Side-chain edits in a minibinder against a Cd(II)/Pb(II)-responsive transcriptional regulator

Target sequence: MKIGEISKSSLVPVETIRYYEKIGLLPKPDRDASGYRAYRNVHLDRLLFIKRCRNLDMAQDEIRELLRLSENPEADCQEVDALLARHLNHVRDRLTELANLEKNLQQLQKACSDAGTVQDCGILGGLSSELDDLHNTRSDHGNHVPGTHGPGKS

Starting binder, 90 residues: GPANADELLDQYERAADARGNDGSPLVDHFRRLVRMVRRDIAALRAGRADPAARDQLRSRARFAALYAYLLFGLNLPEALRIFEDEIRRH

In silico complex, binder last:
């Protein structure tokens, strides 16, 4: 398979496939007789594996460790269990963040519905007070919404 | 989908067998894990699973379900529910 074909088969963009090669998550393919990269079913299987790991919100280092353990038939089941436990704790933290976000959005929806305008919205008034507190503490590096893309979590 | 743990494990073996002998350590490891889960369930059903053996079964079954999803795209939440129902039943 050429890179366009494996991209179509995996539904992984070409640039992402190249990135996985660059960082060593995907093994470099052999070259065919014409000098083109020849991706095989083992590459497709690895891409689908990585994609599914990412669908479970697994970080790159968790994916590397899981691959390492899976390639070692002597790997201790307790190492695998520890990896799963750490990932489950991460997922639980994210669920708590999303539950808090849902609660805040429901309060905003309710207050704004009762008020009829943005200026009359009690939740936005409360958020303005919280933003003033954050501004006074100079926590600019921490300006991210819980459960959204942030620099400290991948 | 599978209605019970036996059907689920049969599905897992079929998925691994369809991959053939491509030499994948991931699939070979998965096959071994499935065999261990079958033995753990047999012991559980026979009343021969103390609390440590039950914890080990729970751990191995979760990993088997995780690998089945990661390798073959098989339904992870369904598998976890089926295995937990089996453990709770005994």
């Amino acid at each position: 398979m050429k890179i366009g074909e494996i991209s179509k088969s995996s539904l992984v963009p070409v640039e992402t496939i190249r990135y996985y090669e660059k960082i060593g998550l995907l093994p470099k393919p052999d070259r065919d007789a014409s000098g083109y990269r020849a991706y095989r079913n083992v590459h497709l299987d690895r891409l689908l594996f990585i994609k599914r790991c990412r669908n479970l919100d697994m970080a790159q280092d968790e994916i590397r460790e899981l691959l390492r353990l899976s390639e070692n038939p002597e790997a201790d089941c307790q190492e695998v269990d520890a990896l799963l436990a750490r990932h489950l704790n991460h997922v639980r933290d994210r669920l708590t963040e999303l539950a808090n976000l849902e609660k805040n959005l429901q309060q905003l929806q309710k207050a704004c519905s009762d008020a009829g305008t943005v200026q009359d919205c009690g939740i936005l008034g409360g958020l303005s007070s919280e933003l003033d507190d954050l501004h006074n503490t100079r926590s600019d590096h921490g300006n991210h919404v819980p459960g959204t893309h942030g620099p400290g979590k991948s | 989908g599978p209605a019970n743990a036996d059907e689920l494990l049969d599905q897992y073996e079929r998925a691994a067998d369809a991959r053939g002998n491509d030499g994948s350590p991931l699939v070979d490891h998965f096959r071994r894990l499935v065999r261990m889960v079958r033995r753990d369930i047999a012991a559980l059903r026979a009343g021969r699973a103390d609390p440590a053996a039950r914890d080990q079964l729970r751990s191995r079954a979760r990993f088997a379900a995780l690998y089945a999803y990661l390798l073959f795209g098989l339904n992870l939440p369904e598998a976890l529910r089926i295995f937990e129902d089996e453990i709770r039943r005994h």

The site on the regulator is mostly helical. Target F49, C53, L56, V80 and L84 offer nonpolar surface, bordered by the polar or charged D45, R46, R52, S70, E71 and D81. The binder meets it mainly with helix 3, joined by the start of helix 2 and R19 of helix 1. All structures and outcomes here come from computational prediction, not from measurement. Each trial edits the best design so far, called the incumbent, and is compared with it.

Trial 1. Y69F/L70K changes two neighbours in binder helix 3. Y69 lies against target R52 and L56, while L70 touches target F49, R52 and C53 and hydrogen-bonds to R52 through its backbone. Predicted binding is much weaker, and the binder cannot be placed reliably. A lysine charge in a largely nonpolar patch beside an arginine is a plausible cause, although the edits are not separated.

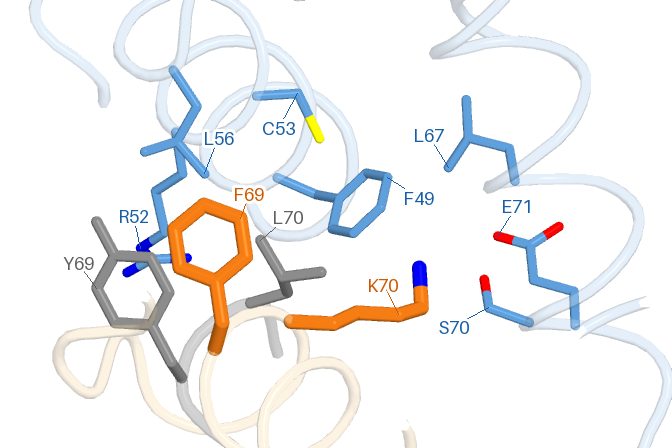
Y69F/L70K near target F49, R52, C53 and L56, with old side chains in gray, new ones in orange and target residues in blue. These views use one predicted model apiece and draw its polar contacts as dashes; the text goes by what most predictions agree on, which may be fewer bonds.

Trial 2. L26V shortens a helix 2 side chain that touches target S70. Predicted binding is about the same, so the starting design stays. Valine still reaches S70, which may explain the tolerance, and binder Y69 gains a hydrogen bond to target N55.

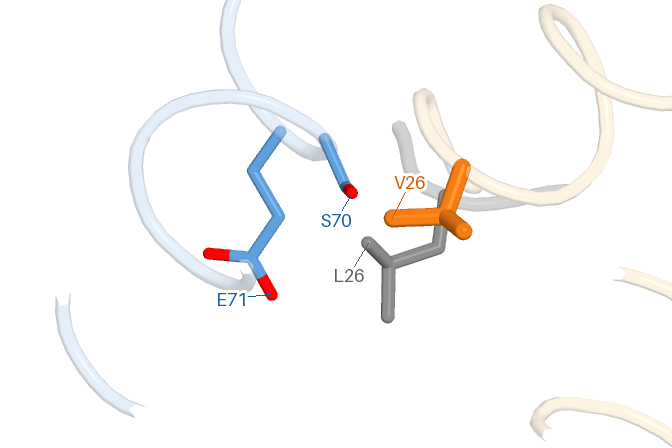
L26V beside target S70 and E71.

Trial 3. L76F enlarges a helix 4 residue that only grazes target L56. Predicted binding is stronger, and this design becomes the incumbent. The phenylalanine has no consistent target contact, but binder L26 now reaches target L67, binder H29 meets target S70, and binder D22 no longer sits near the like charge of target D45. The benefit is probably indirect, perhaps through how the binder's helices settle together.

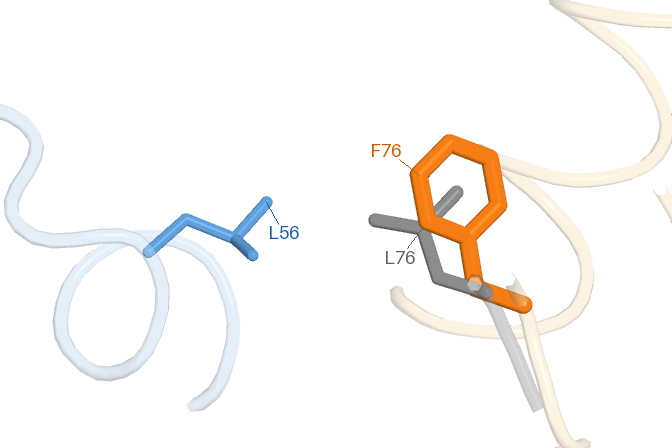
L76F with target L56.

Trial 4. L70R replaces the leucine lying against target F49, R52 and C53. The result is much weaker predicted binding, with no dependable placement of the binder. As with lysine in trial 1, a positive side chain probably suits neither the nonpolar surface nor the neighbouring target R52.

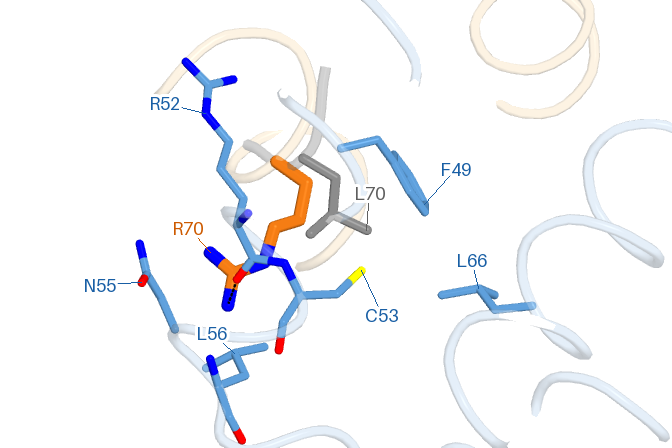
L70R among target F49, R52, C53 and L56.

Trial 5. Y69D exchanges the ring resting on target R52 and L56 for a short acid. Predicted binding becomes much weaker, and the binder's position is uncertain. Aspartate could in principle pair with the arginine, but it likely gives up too much surface and puts a charge beside the leucine.

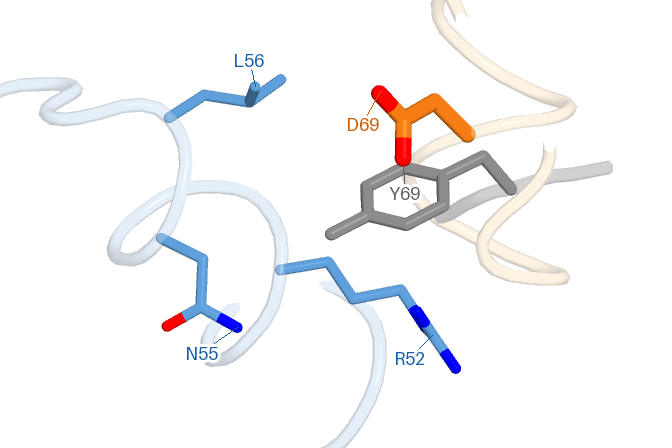
Y69D near target R52, N55 and L56.

Trial 6. R19L/L26D alters the arginine salt-bridged to target D45 and the leucine that now touches target R46, F49, L67, S70 and E71. Predicted binding is far weaker, with no convincing arrangement of the complex. Either the lost charge pair or an acid pressed against nonpolar side chains and target E71 could be responsible.

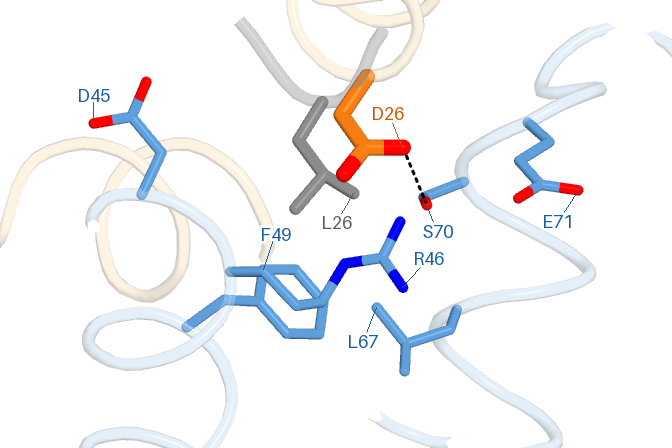
L26D amid target R46, F49, L67, S70 and E71.

Trial 7. P25Y/V27I edits the start of helix 2, where P25 touches target E71 and V27 just brushes target D45. The pair makes predicted binding stronger and is carried forward. Y25 hydrogen-bonds to target R46 and the backbone of target L67, and lies against target S70 and E71, which binder L26 gives up. I27 sits against target D45, and binder D22 meets target N41. Both larger side chains plausibly fill space at the interface edge, but neither can be credited alone.

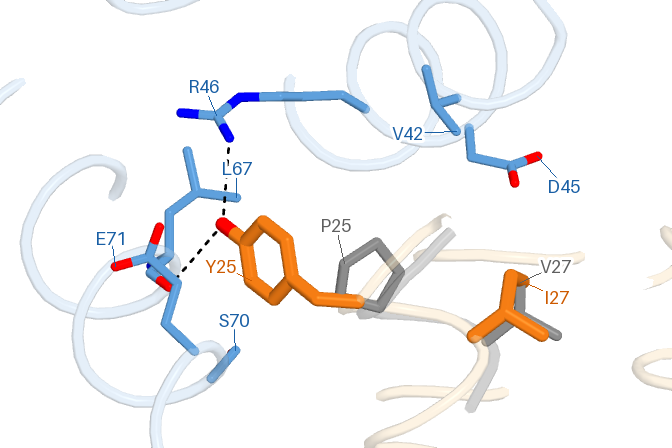
P25Y/V27I with target D45, R46, L67, S70 and E71.

Trial 8. F63M replaces a helix 3 ring in contact with target C77, V80 and D81. Predicted binding is stronger, and the edit joins the incumbent. Methionine keeps C77 and V80 but leaves D81, while binder D22 loses target N41. A flexible nonpolar chain may fit here better than a rigid ring that also abuts an acid.

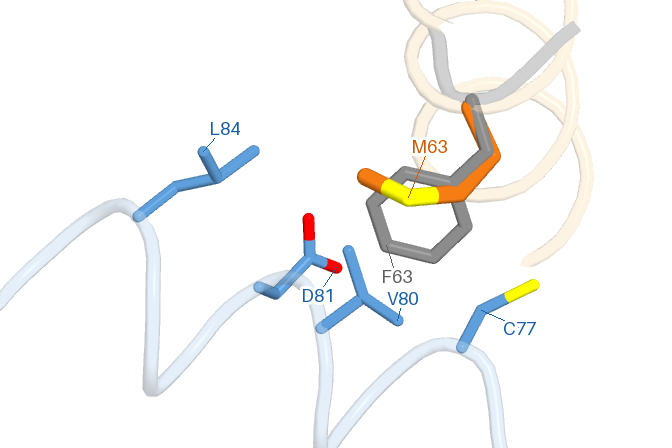
F63M beside target C77, V80, D81 and L84.

Trial 9. F30L shrinks a helix 2 residue with no lasting target contact. Predicted binding is essentially unchanged, and the edit is not kept. Leucine also stays clear of the target and presumably serves the binder's fold about as well.

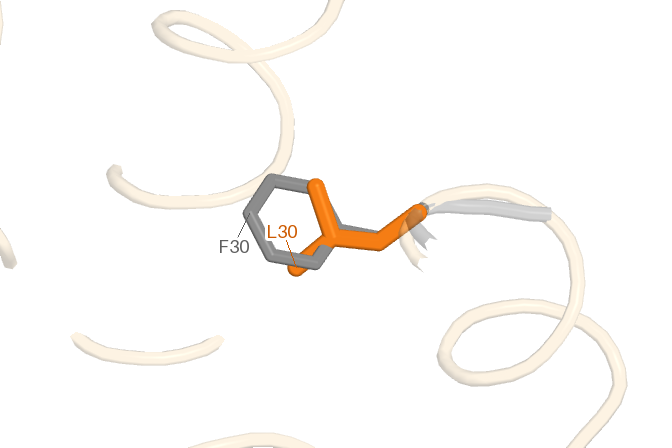
F30L, with no target residue near enough to be drawn.

Trial 10. H29Q replaces the helix 2 histidine that rests on target S70. Weaker predicted binding follows. Glutamine touches target P73 instead, binder L26 loses target R46, and binder R19 comes near the like charge of target R52. The histidine ring may help seat helix 2 in a way the flexible amide does not.

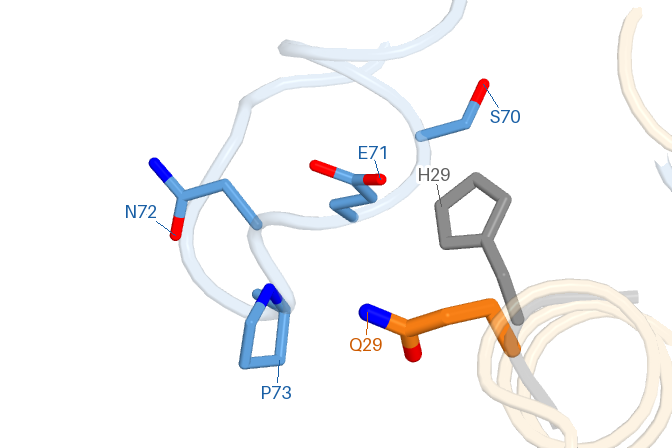
H29Q near target S70, E71, N72 and P73.

Trial 11. L33I reshapes a helix 2 residue at the fringe of target C77. Predicted binding holds about level, so the incumbent stands. Isoleucine makes no regular target contact, and binder F76 now touches target L56. The marginal contact with C77 appears to matter little.

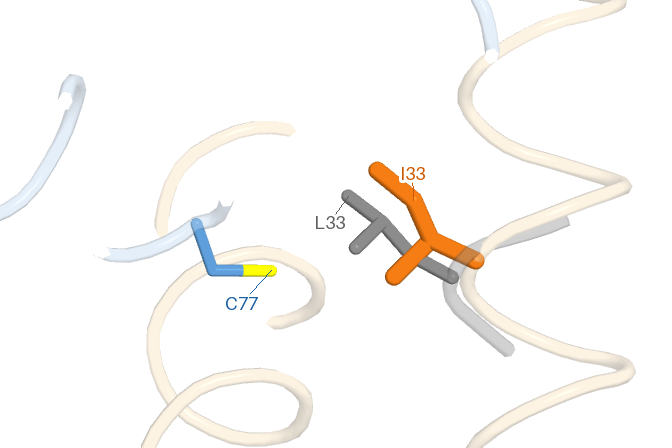
L33I with target C77.

Trial 12. H29Q/M63F changes the histidine on target S70 and the methionine on target C77 and V80. Together they make predicted binding much weaker. Q29 moves to target E71 and P73, and F63 retains only target V80. Each residue was the poorer choice when compared singly, in trials 10 and 8, so their costs probably combine.

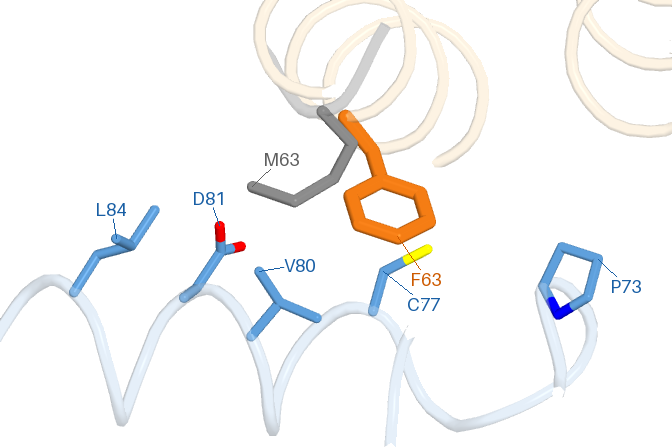
M63F near target P73, C77, V80, D81 and L84.

Trial 13. M63R puts a positive charge in place of the methionine touching target C77 and V80. Predicted binding is weaker. Arginine forms a salt bridge with target D81 but abandons both contacts, and the binder shifts: L26 leaves target R46 and L67 for S70, and I27 leaves target D45. The charge pair apparently does not repay the lost packing.

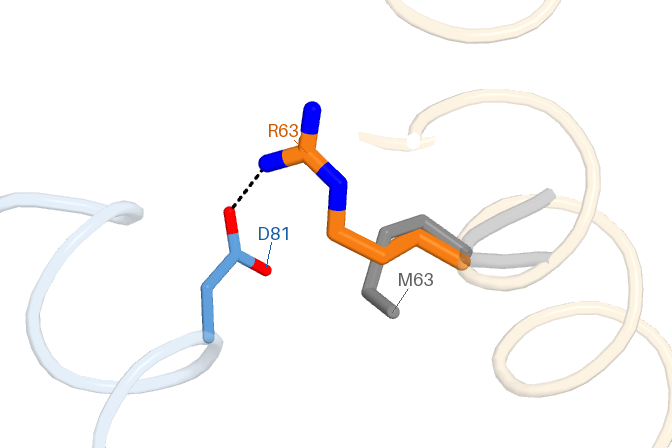
M63R with target D81, the old binder overlaid on the new pose.

Trial 14. H29Q/R48E replaces the histidine on target S70 and reverses the charge of a binder loop residue with no regular target contact. Predicted binding comes out much weaker. Q29 again touches target P73, and E48 stays off the target. The loss exceeds that of H29Q alone, suggesting an added cost from R48E that the contacts do not explain.

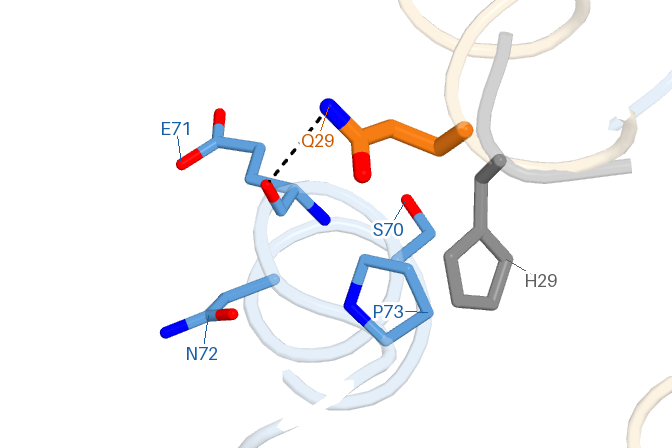
H29Q beside target S70, E71, N72 and P73.

Trial 15. L8V/M63F shortens a helix 1 leucine that has no consistent target contact and replaces the methionine on target C77 and V80. The pair gives far weaker predicted binding. Neither new residue holds a target contact, and binder L26 loses target R46, F49 and L67. Undoing trial 8 probably accounts for part of this, and valine may also disturb the binder's own packing.

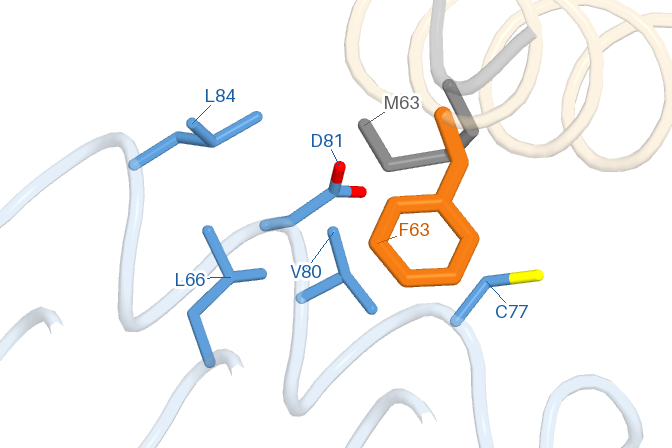
M63F near target L66, C77, V80, D81 and L84.

Trial 16. R19Q/Y69F changes the arginine paired with target D45 and the tyrosine that lies on target R52 and L56 and now hydrogen-bonds to target N55. Predicted binding is much weaker. F69 keeps R52 and L56, but both polar links disappear and the binder moves, with L26 trading target R46 and F49 for S70 and V80. The links may help fix its orientation, though their separate contributions are unknown.

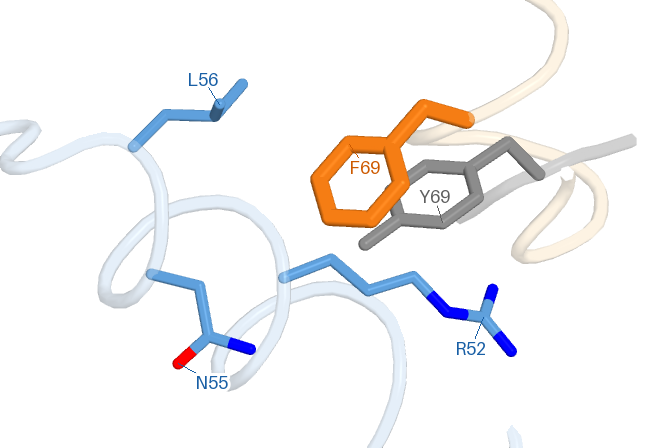
Y69F with target R52, N55 and L56.

Trial 17. Y67M replaces a helix 3 tyrosine that touches target F49 and S70 and hydrogen-bonds to the serine. This makes predicted binding weaker. Methionine turns to target L84 and the binder shifts, bringing Y25 to target C77 and taking L26 off target R46 and L67. Tyrosine's combination of ring and hydroxyl probably anchors the earlier arrangement.

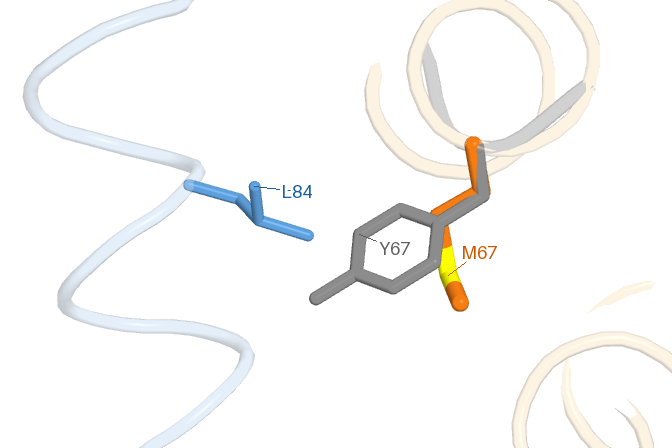
Y67M with target L84, the old binder overlaid on the new pose.

The best design is that of trial 8, carrying P25Y/V27I/F63M/L76F. Its interface is modelled with confidence, and its predicted binding is much stronger than that of the starting design.

Final binder: GPANADELLDQYERAADARGNDGSYLIDHFRRLVRMVRRDIAALRAGRADPAARDQLRSRARMAALYAYLLFGLNFPEALRIFEDEIRRH

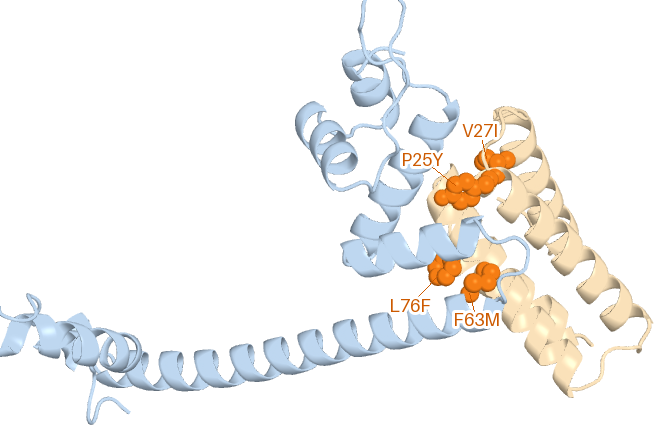
The final complex, with the target in pale blue, the binder in pale orange and side chains that differ from the start as orange spheres.

The predictions favor a nonpolar centre on binder helix 3, held by polar contacts around it. Leucine at 70 covers target F49, R52 and C53, and flexible methionine at 63 fits target C77 and V80. Tyrosines at 67 and 69 combine ring packing with hydrogen bonds to target S70 and N55. Binder L66 and L71 add nonpolar contact, and S59 and R62 engage target D81, though no trial tests these four.

On helix 2, the predictions favor a nonpolar residue at 26, facing target F49 and L67, histidine at 29 against target S70, and the larger Y25/I27 pair reaching target R46 and D45. Phenylalanine at 76 seems to help indirectly. Binder R19 appears worth keeping for its salt bridge to target D45, although it was only changed alongside other edits.

The changes to avoid are positive charge at 70, an acid at 69, arginine or phenylalanine at 63, methionine at 67 and glutamine at 29. An acid at 26 is also suspect, on the evidence of one paired edit. Even a new salt bridge can accompany weaker predicted binding when it displaces close nonpolar packing.